Engineer: A lysine on a strand of the target, a phage head-tail adaptor, pairs its backbone with the CDR3 loop of our starting nanobody.

The target is: MQAGLLTEIISFLRSETVRDTLGGTSEKWIEVLKKRACVRFKSGVRREVNSEILNSFSITITIRYCKDINEKMRIEYENRKYNILSINRDRKQQSTVIEAEVVNE

The starting binder is: QVQLQESGGGSVQAGGSLKLSCAASGRTISKDFMGWFRQAPGQDREFVATINPNGYTLYADSVKGRFTISRDNAKNTGYLQMNSLKPEDTAVYYCAAGLVGGLYDEDDYDYWGQGTQVTVSS

This is the structural model for those sequences.
Amino acid sequence: MQAGLLTEIISFLRSETVRDTLGGTSEKWIEVLKKRACVRFKSGVRREVNSEILNSFSITITIRYCKDINEKMRIEYENRKYNILSINRDRKQQSTVIEAEVVNE
Amino acid sequence: QVQLQESGGGSVQAGGSLKLSCAASGRTISKDFMGWFRQAPGQDREFVATINPNGYTLYADSVKGRFTISRDNAKNTGYLQMNSLKPEDTAVYYCAAGLVGGLYDEDDYDYWGQGTQVTVSS
């Protein structure tokens, strides 16, 4: 794995449950990791969900081999959040390739 | 040249306390992850704690409730308060810092100290 190709920095977020002062609970996304990465954008994909049309933007992210991430985390890059769709680890290349899709808010 | 210098190590009886310091020079750490790792003889280096630039902290399960990581950006220094020490905490403790870092992977941090010995007697 050539480290010089990892020119970007991305953040991995983990969801934590927090309680407010009124006894309610909510989800808070906490930055738990920053990694050097190669980021490649894919073209947007339109899809229909529950009779709505949603724009879906996806990225492919390559980092070095990493066991400490999972699909329940989110990625933050350039002020956008992405859901992780897949994580493919390759011991030969010492790399991890992540497919991710923007979180529509 | 960036340097991290640990201090505050030493010997203590089980149940005692120590506070480690990690002074940084050559770089302002206010935007860095800072972390503490430890290595006992014959073991791999293991994660102890990390603090992100916003003040969120994470701890290894083995130290939760006993150790507290903190930082003082005005002094460019990180800290690890270690309470209720056990013989199993005996190790060389290393400070780490960098724009990348966080969770358990030591390879993420750009800068490392030389380590300080902590020995806990039963």
């Amino acid at each position: 794995m050539q480290a010089g190709l990892l020119t970007e920095i991305i953040s991995f977020l983990r969801s934590e449950t927090v309680r407010d002062t009124l006894g309610g609970t909510s989800e808070k996304w906490i930055e738990v990791l920053k990694k050097r990465a190669c980021v490649r954008f894919k073209s947007g994909v339109r899809r229909e969900v529950n009779s709505e049309i949603l724009n879906s933007f996806s990225i492919t992210i390559t980092i070095r081999y990493c066991k400490d991430i999972n699909e329940k985390m989110r990625i933050e890059y350039e002020n956008r959040k992405y859901n992780i769709l897949s994580i493919n680890r390759d011991r030969k290349q010492q790399s991890t390739v992540i497919e991710a899709e923007v979180v529509n808010e | 040249q960036v340097q991290l210098q640990e201090s505050g190590g030493g010997s203590v009886q089980a149940g005692g306390s120590l506070k480690l310091s990690c002074a940084a020079s050559g770089r302002t750490i206010s935007k860095d992850f800072m972390g503490w790792f430890r290595q006992a003889p014959g073991q791999d280096r293991e994660f102890v704690a990390t603090i992100n630039p916003n003040g969120y902290t994470l701890y290894a399960d083995s130290v939760k409730g006993r150790f507290t990581i903190s930082r003082d950006n005005a002094k460019n220094t990180g800290y690890l308060q270690m309470n209720s020490l056990k013989p199993e905490d005996t190790a060389v403790y290393y400070c780490a810092a960098g724009l990348v870092g966080g969770l358990y992977d030591e390879d993420d941090y750009d800068y490392w100290g030389q380590g300080t010995q902590v020995t806990v007697s039963s």

Analyst: Every structure and outcome here is computed, with no measured affinity behind it. Numbering runs sequentially along each chain, not by an antibody scheme.

Engineer: Binder Asn52 hydrogen-bonds to the backbone of target Glu31, and binder Tyr104 rests against target Asp68. Would asparagine 52 to threonine, with tyrosine 104 to phenylalanine, tighten or loosen the predicted grip?

Analyst: Neither, likely, so the starting design stays. Phe104 keeps its contact, suggesting the hydroxyl is dispensable. Thr52 only grazes Glu31, and binder Leu103 loses its backbone bond to target Val32. The contacts don't explain why these losses cost so little.

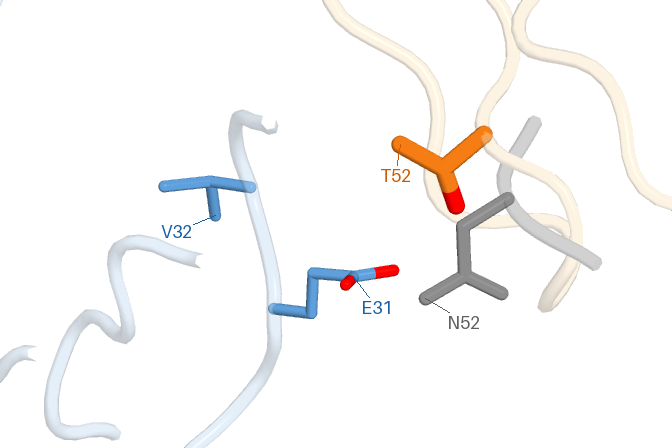
Asparagine 52 to threonine near target Glu31 and Val32, with the old side chain gray, the new one orange and target residues blue. Here and below, any dashes link polar atoms that lie close in one sampled model; only those that persist from model to model count as bonds in the text.

Engineer: Binder Gly101 makes the backbone pairing with target Lys34. What is the predicted consequence of glycine 101 to proline?

Analyst: Decline, and a large one. No reliable bound arrangement emerges. Proline lacks an amide hydrogen and restricts the backbone, either of which could spoil the pairing.

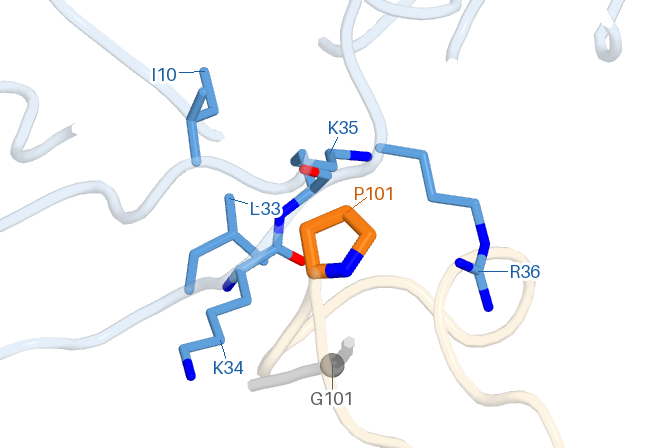
Glycine 101 to proline, overlaid on the earlier pose beside target Leu33, Lys34, Lys35 and Arg36.

Engineer: Binder Phe33, in CDR1, lies along target Glu31 through Lys34, while binder Val100 touches target Ile9 and Lys34 through Arg36. Is phenylalanine 33 to tyrosine, with valine 100 to threonine, predicted to bind better?

Analyst: Yes, far better, and both carry forward. The packing persists, and Tyr33 adds hydrogen bonds to target Glu31 and the target's Leu33 backbone. Its hydroxyl plausibly anchors the ring, while threonine may suit its charged surroundings, but neither substitution can be credited alone.

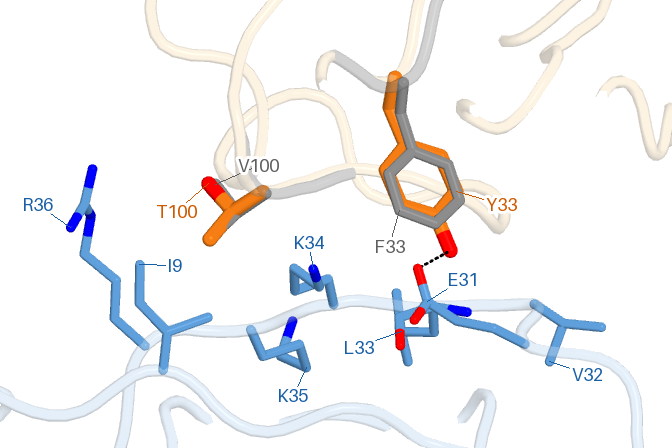
Phenylalanine 33 to tyrosine and valine 100 to threonine, with target Ile9 and Glu31 through Arg36.

Engineer: In CDR2, Tyr56 now hydrogen-bonds to target Arg14 and Glu16 and leans on Glu16, Ile30 and Val32. Does tyrosine 56 to arginine weaken or strengthen the modelled grip?

Analyst: Weakens it greatly. Arg56 forms a salt bridge with Glu16 and still touches Ile30, but sits near the positive Arg14, and binder Tyr33 loses contact with Val32. Repulsion and lost packing probably outweigh the bridge.

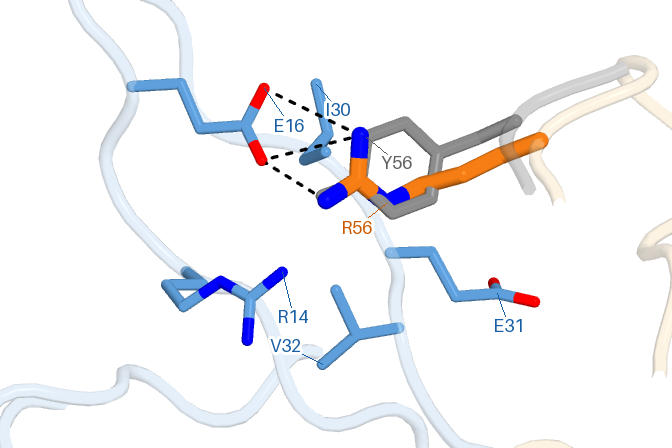
Tyrosine 56 to arginine among target Arg14, Glu16, Ile30 and Val32.

Engineer: Back at binder Gly101, paired with target Lys34, is predicted binding up, down or flat after glycine 101 to tyrosine?

Analyst: Far down, with no dependable placement on the target. The loop probably cannot fit a bulky ring so near the strand.

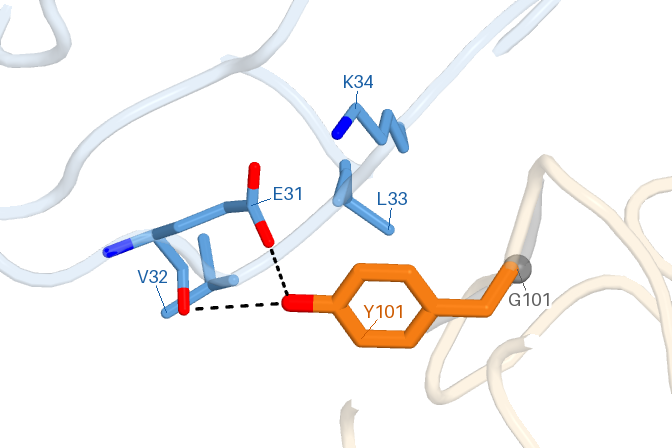
Glycine 101 to tyrosine beside target Glu31 through Lys34.

Engineer: Binder Leu99 skims target Lys34, and binder Thr100 sits against target Ile9 and Lys34 through Arg36. Does leucine 99 to phenylalanine, with threonine 100 to serine, improve binding, or is it a liability?

Analyst: It's a large predicted liability. Phe99 reaches Ile9 and Lys34, but Ser100 hardly meets the strand. Losing threonine's methyl may loosen the fit, or the new ring may displace the loop.

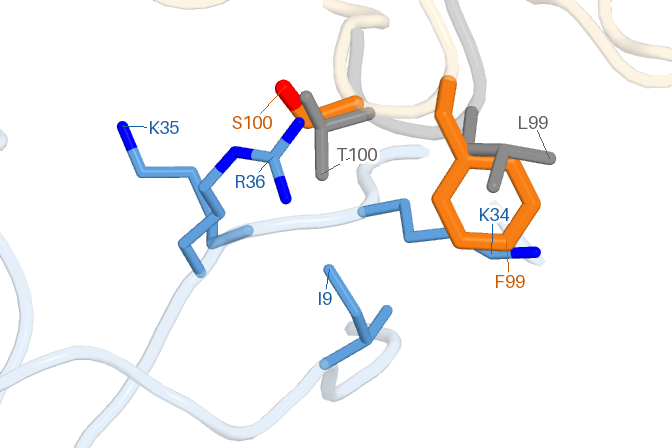
Leucine 99 to phenylalanine and threonine 100 to serine, with target Ile9, Lys34, Lys35 and Arg36.

Engineer: Binder Tyr56 spans target Arg14, Glu16, Ile30 and Val32. Would tyrosine 56 to glutamine tighten or loosen the computed grip?

Analyst: Loosen it. Gln56 merely brushes target Ile30 and Glu31. Binder Tyr33 and Leu103 also lose touch with target Val32 and Asp68, respectively. Polarity alone apparently cannot replace the ring's reach and flat surface.

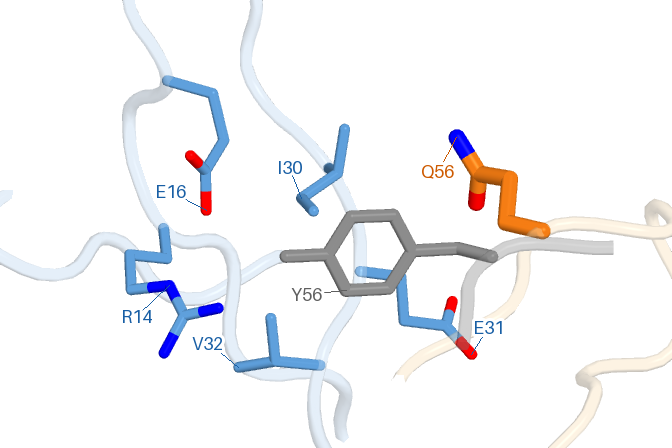
Tyrosine 56 to glutamine near target Arg14, Glu16 and Ile30 through Val32.

Engineer: Leu58, also in CDR2, scarcely reaches target Arg14 and Val32. What verdict describes predicted binding after leucine 58 to glutamine?

Analyst: Improvement, making this the best design so far. Gln58 settles against Val32 and hydrogen-bonds to its backbone and to Arg14. An amide likely satisfies polar groups that leucine cannot.

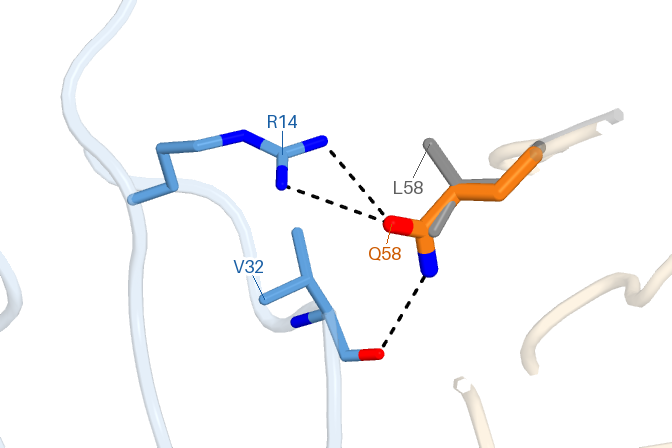
Leucine 58 to glutamine beside target Arg14 and Val32.

Engineer: Binder Asn52 still bonds to the target's Glu31 backbone. Does asparagine 52 to lysine weaken or strengthen the predicted hold?

Analyst: Weakens it sharply. Lys52 keeps that bond and presses on target Glu31 and Val32. Binder Tyr33 loses its packing on both, though it gains a bond to the target's Lys34 backbone, and binder Tyr56 loses its bond to target Glu16. The longer chain seems to crowd its neighbours.

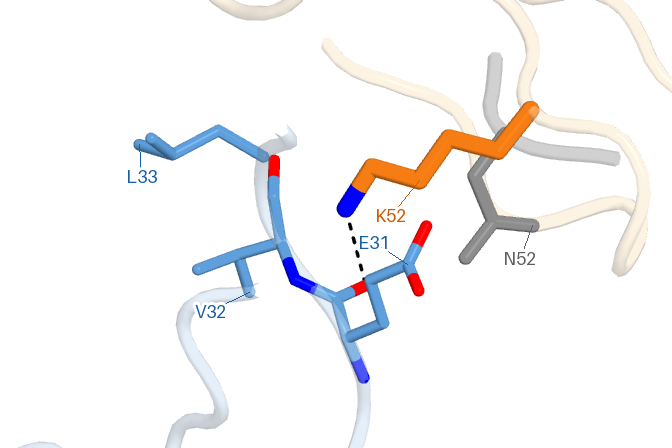
Asparagine 52 to lysine against target Glu31, Val32 and Leu33.

Engineer: Binder Tyr33 covers target Glu31 through Lys34, and Asp108 in CDR3 forms salt bridges with target Lys35 and Arg64. Is binding up, down or flat after tyrosine 33 to serine with aspartate 108 to phenylalanine?

Analyst: Steeply down in the prediction, and the binder's position becomes uncertain. Losing the ring, the charge pairing or both could be responsible.

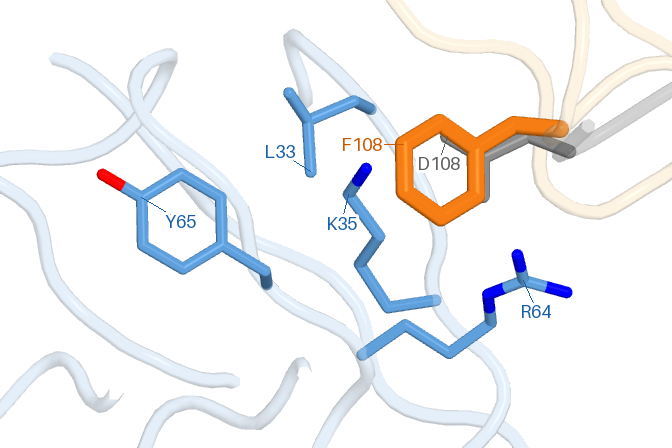
Aspartate 108 to phenylalanine near target Leu33, Lys35, Arg64 and Tyr65.

Engineer: Binder Thr100 nestles against target Ile9, Lys34 and Lys35. Is threonine 100 to aspartate predicted to give the better binder?

Analyst: No, predicted far worse, with no convincing complex. Despite the nearby lysines, a carboxylate is probably costly to bury against isoleucine, and aspartate lacks threonine's methyl.

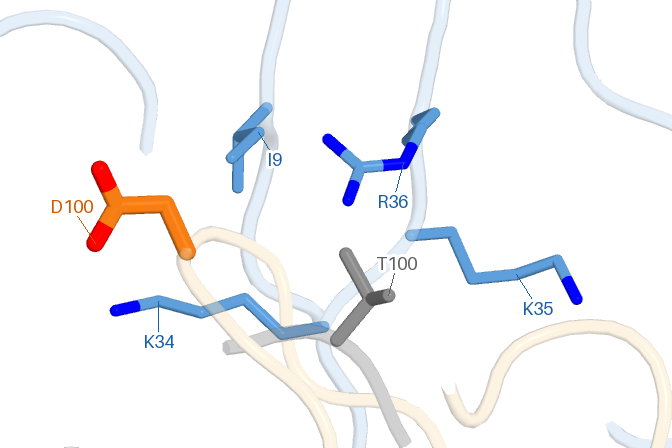
Threonine 100 to aspartate, overlaid on the earlier pose with target Ile9 and Lys34 through Arg36.

Engineer: Leu103 in CDR3 contacts target Leu33 and Asp68. Does leucine 103 to proline improve binding, or is it a liability?

Analyst: It improves predicted binding and carries forward. Pro103 only skims target Val32 and Leu33, and binder Gln58 loses its bond to target Arg14, so contacts don't explain the gain. Proline may steady the loop's bound shape.

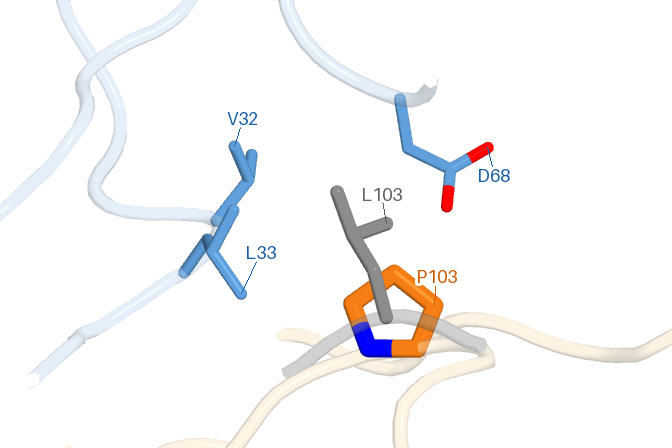
Leucine 103 to proline near target Val32, Leu33 and Asp68.

Engineer: Binder Gly101 remains paired with target Lys34. Would glycine 101 to alanine tighten or loosen the modelled grip?

Analyst: Loosen it greatly. The pairing survives and binder Pro103 gains packing on target Leu33, but binder Tyr33 loses its bond to that residue's backbone and its contact with target Val32. Even a methyl may shift how the binder sits.

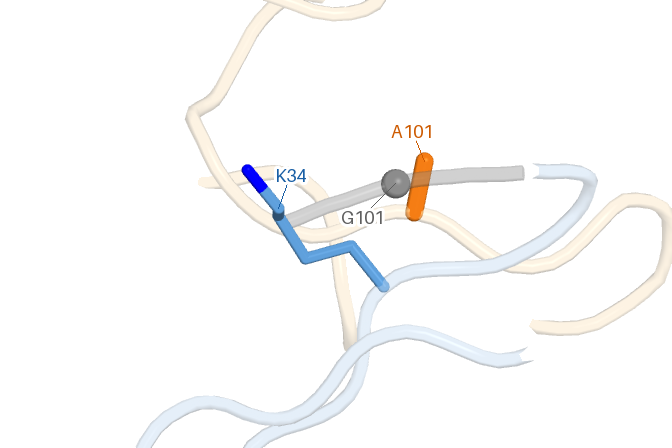
Glycine 101 to alanine beside target Lys34.

Engineer: With binder Asn52 holding the target's Glu31 backbone, what is the expected consequence of asparagine 52 to arginine?

Analyst: A steep decline. Arg52 retains the bond and touches target Val32, and binder Tyr104 reaches target Leu33. However, binder Tyr56 and Gln58 lose their respective bonds to target Glu16 and Val32. As with lysine, extra length probably disrupts the neighbours.

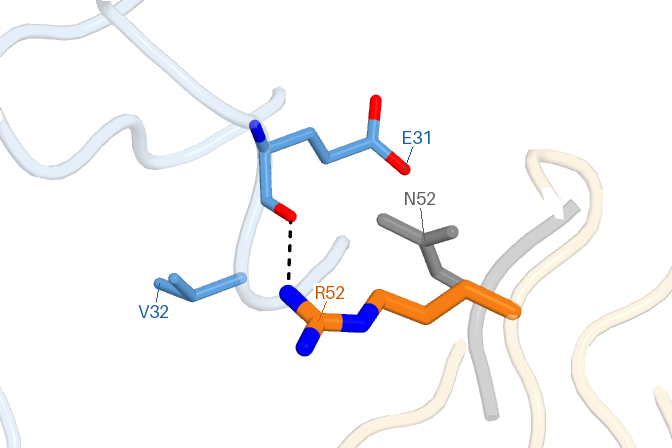
Asparagine 52 to arginine against target Glu31 and Val32.

Engineer: Binder Tyr33 lies along the strand, bonding to target Glu31 and Leu33. Does tyrosine 33 to glycine weaken or strengthen the predicted grip?

Analyst: Weakens it severely. Gly33 makes no lasting contact, and binder Tyr56 trades its bond to target Glu16 for packing on target Arg14. Binder Asn54 bonds to the target's Glu31 backbone and binder Pro103 reaches target Asp68, but these apparently cannot replace the ring.

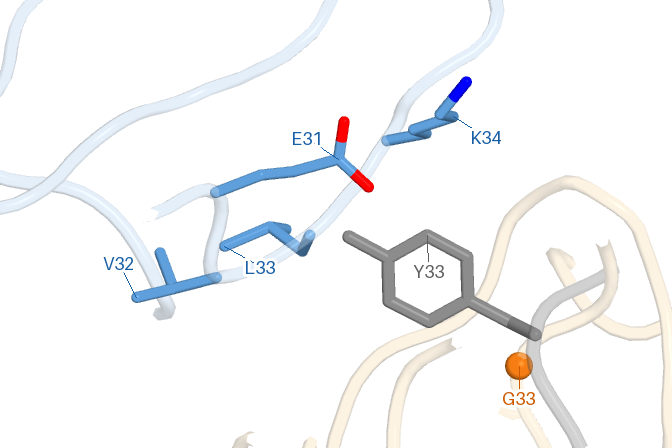
Tyrosine 33 to glycine along target Glu31 through Lys34.

Engineer: At that same tyrosine over the strand, is computed binding up, down or flat after tyrosine 33 to arginine?

Analyst: Far down. Arg33 bonds to the target's Val32 backbone without reproducing the packing. Binder Tyr56 and Gln58 lose their bonds to target Glu16 and Val32, binder Thr100 leaves target Ile9, and binder Asp105 nears the like-charged target Asp68. The ring likely helps seat the whole interface.

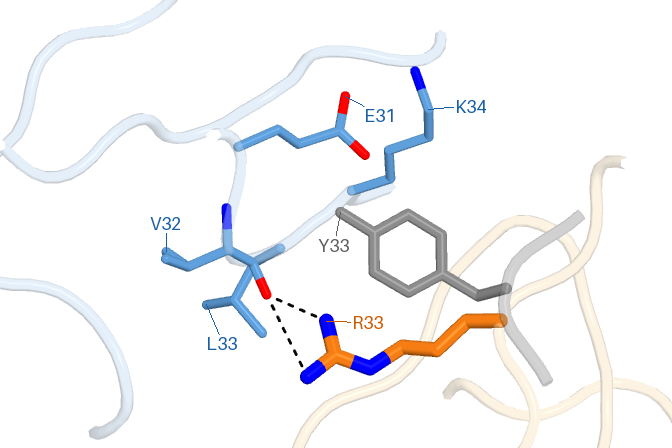
Tyrosine 33 to arginine along target Glu31 through Lys34.

Engineer: Binder Asn52 bonds to target Glu31, and binder Asp108 bridges target Lys35 and Arg64. Is asparagine 52 to phenylalanine, with aspartate 108 to glutamate, predicted to bind better?

Analyst: No, predicted far worse, without a trustworthy bound structure. Crowding at position 52 would fit the earlier variants, though the longer acid could also misalign the salt bridges.

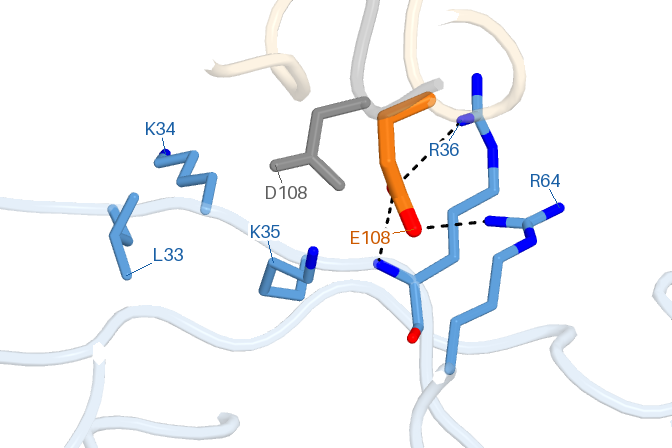
Aspartate 108 to glutamate near target Leu33 through Arg36 and Arg64.

Engineer: Which design is best overall?

Analyst: The one combining Tyr33, Gln58, Thr100 and Pro103. It is predicted to bind far better than the start, with a confidently modelled interface.

Its sequence is: QVQLQESGGGSVQAGGSLKLSCAASGRTISKDYMGWFRQAPGQDREFVATINPNGYTQYADSVKGRFTISRDNAKNTGYLQMNSLKPEDTAVYYCAAGLTGGPYDEDDYDYWGQGTQVTVSS

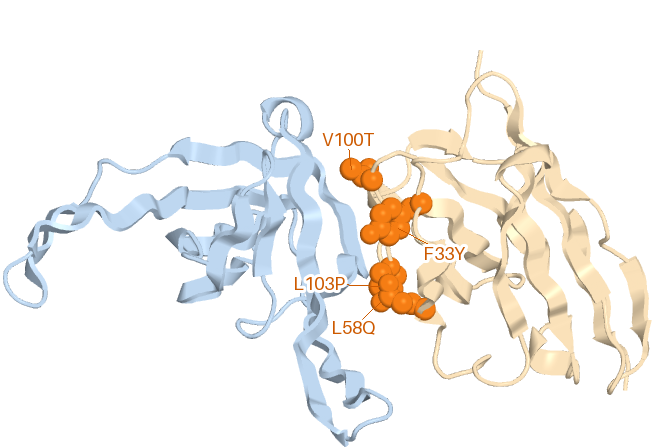
The final complex, with the target pale blue, the binder pale orange and side chains that differ from the start as orange spheres.

Engineer: What does this target want from a binder?

Analyst: The predictions favor packing along the target strand from Glu31 to Arg36 while hydrogen-bonding to its backbone. On the binder, that means tyrosine at 33, a compact polar residue at 52, glutamine at 58, a small branched residue such as threonine at 100, and glycine at 101. Binder Tyr56 extends the interface to target Arg14 and Glu16, and proline suits binder position 103, perhaps through loop shape. Binder Asp105, Asp108 and Asp110 meet the target's basic patch of Lys35, Arg36 and Arg64, though no variant isolates their contribution.

The predictions argue against removing the ring at binder position 33 or 56, placing long side chains at 52 or aspartate at 100, and replacing Gly101. A new contact tends not to pay when it costs neighbouring residues theirs.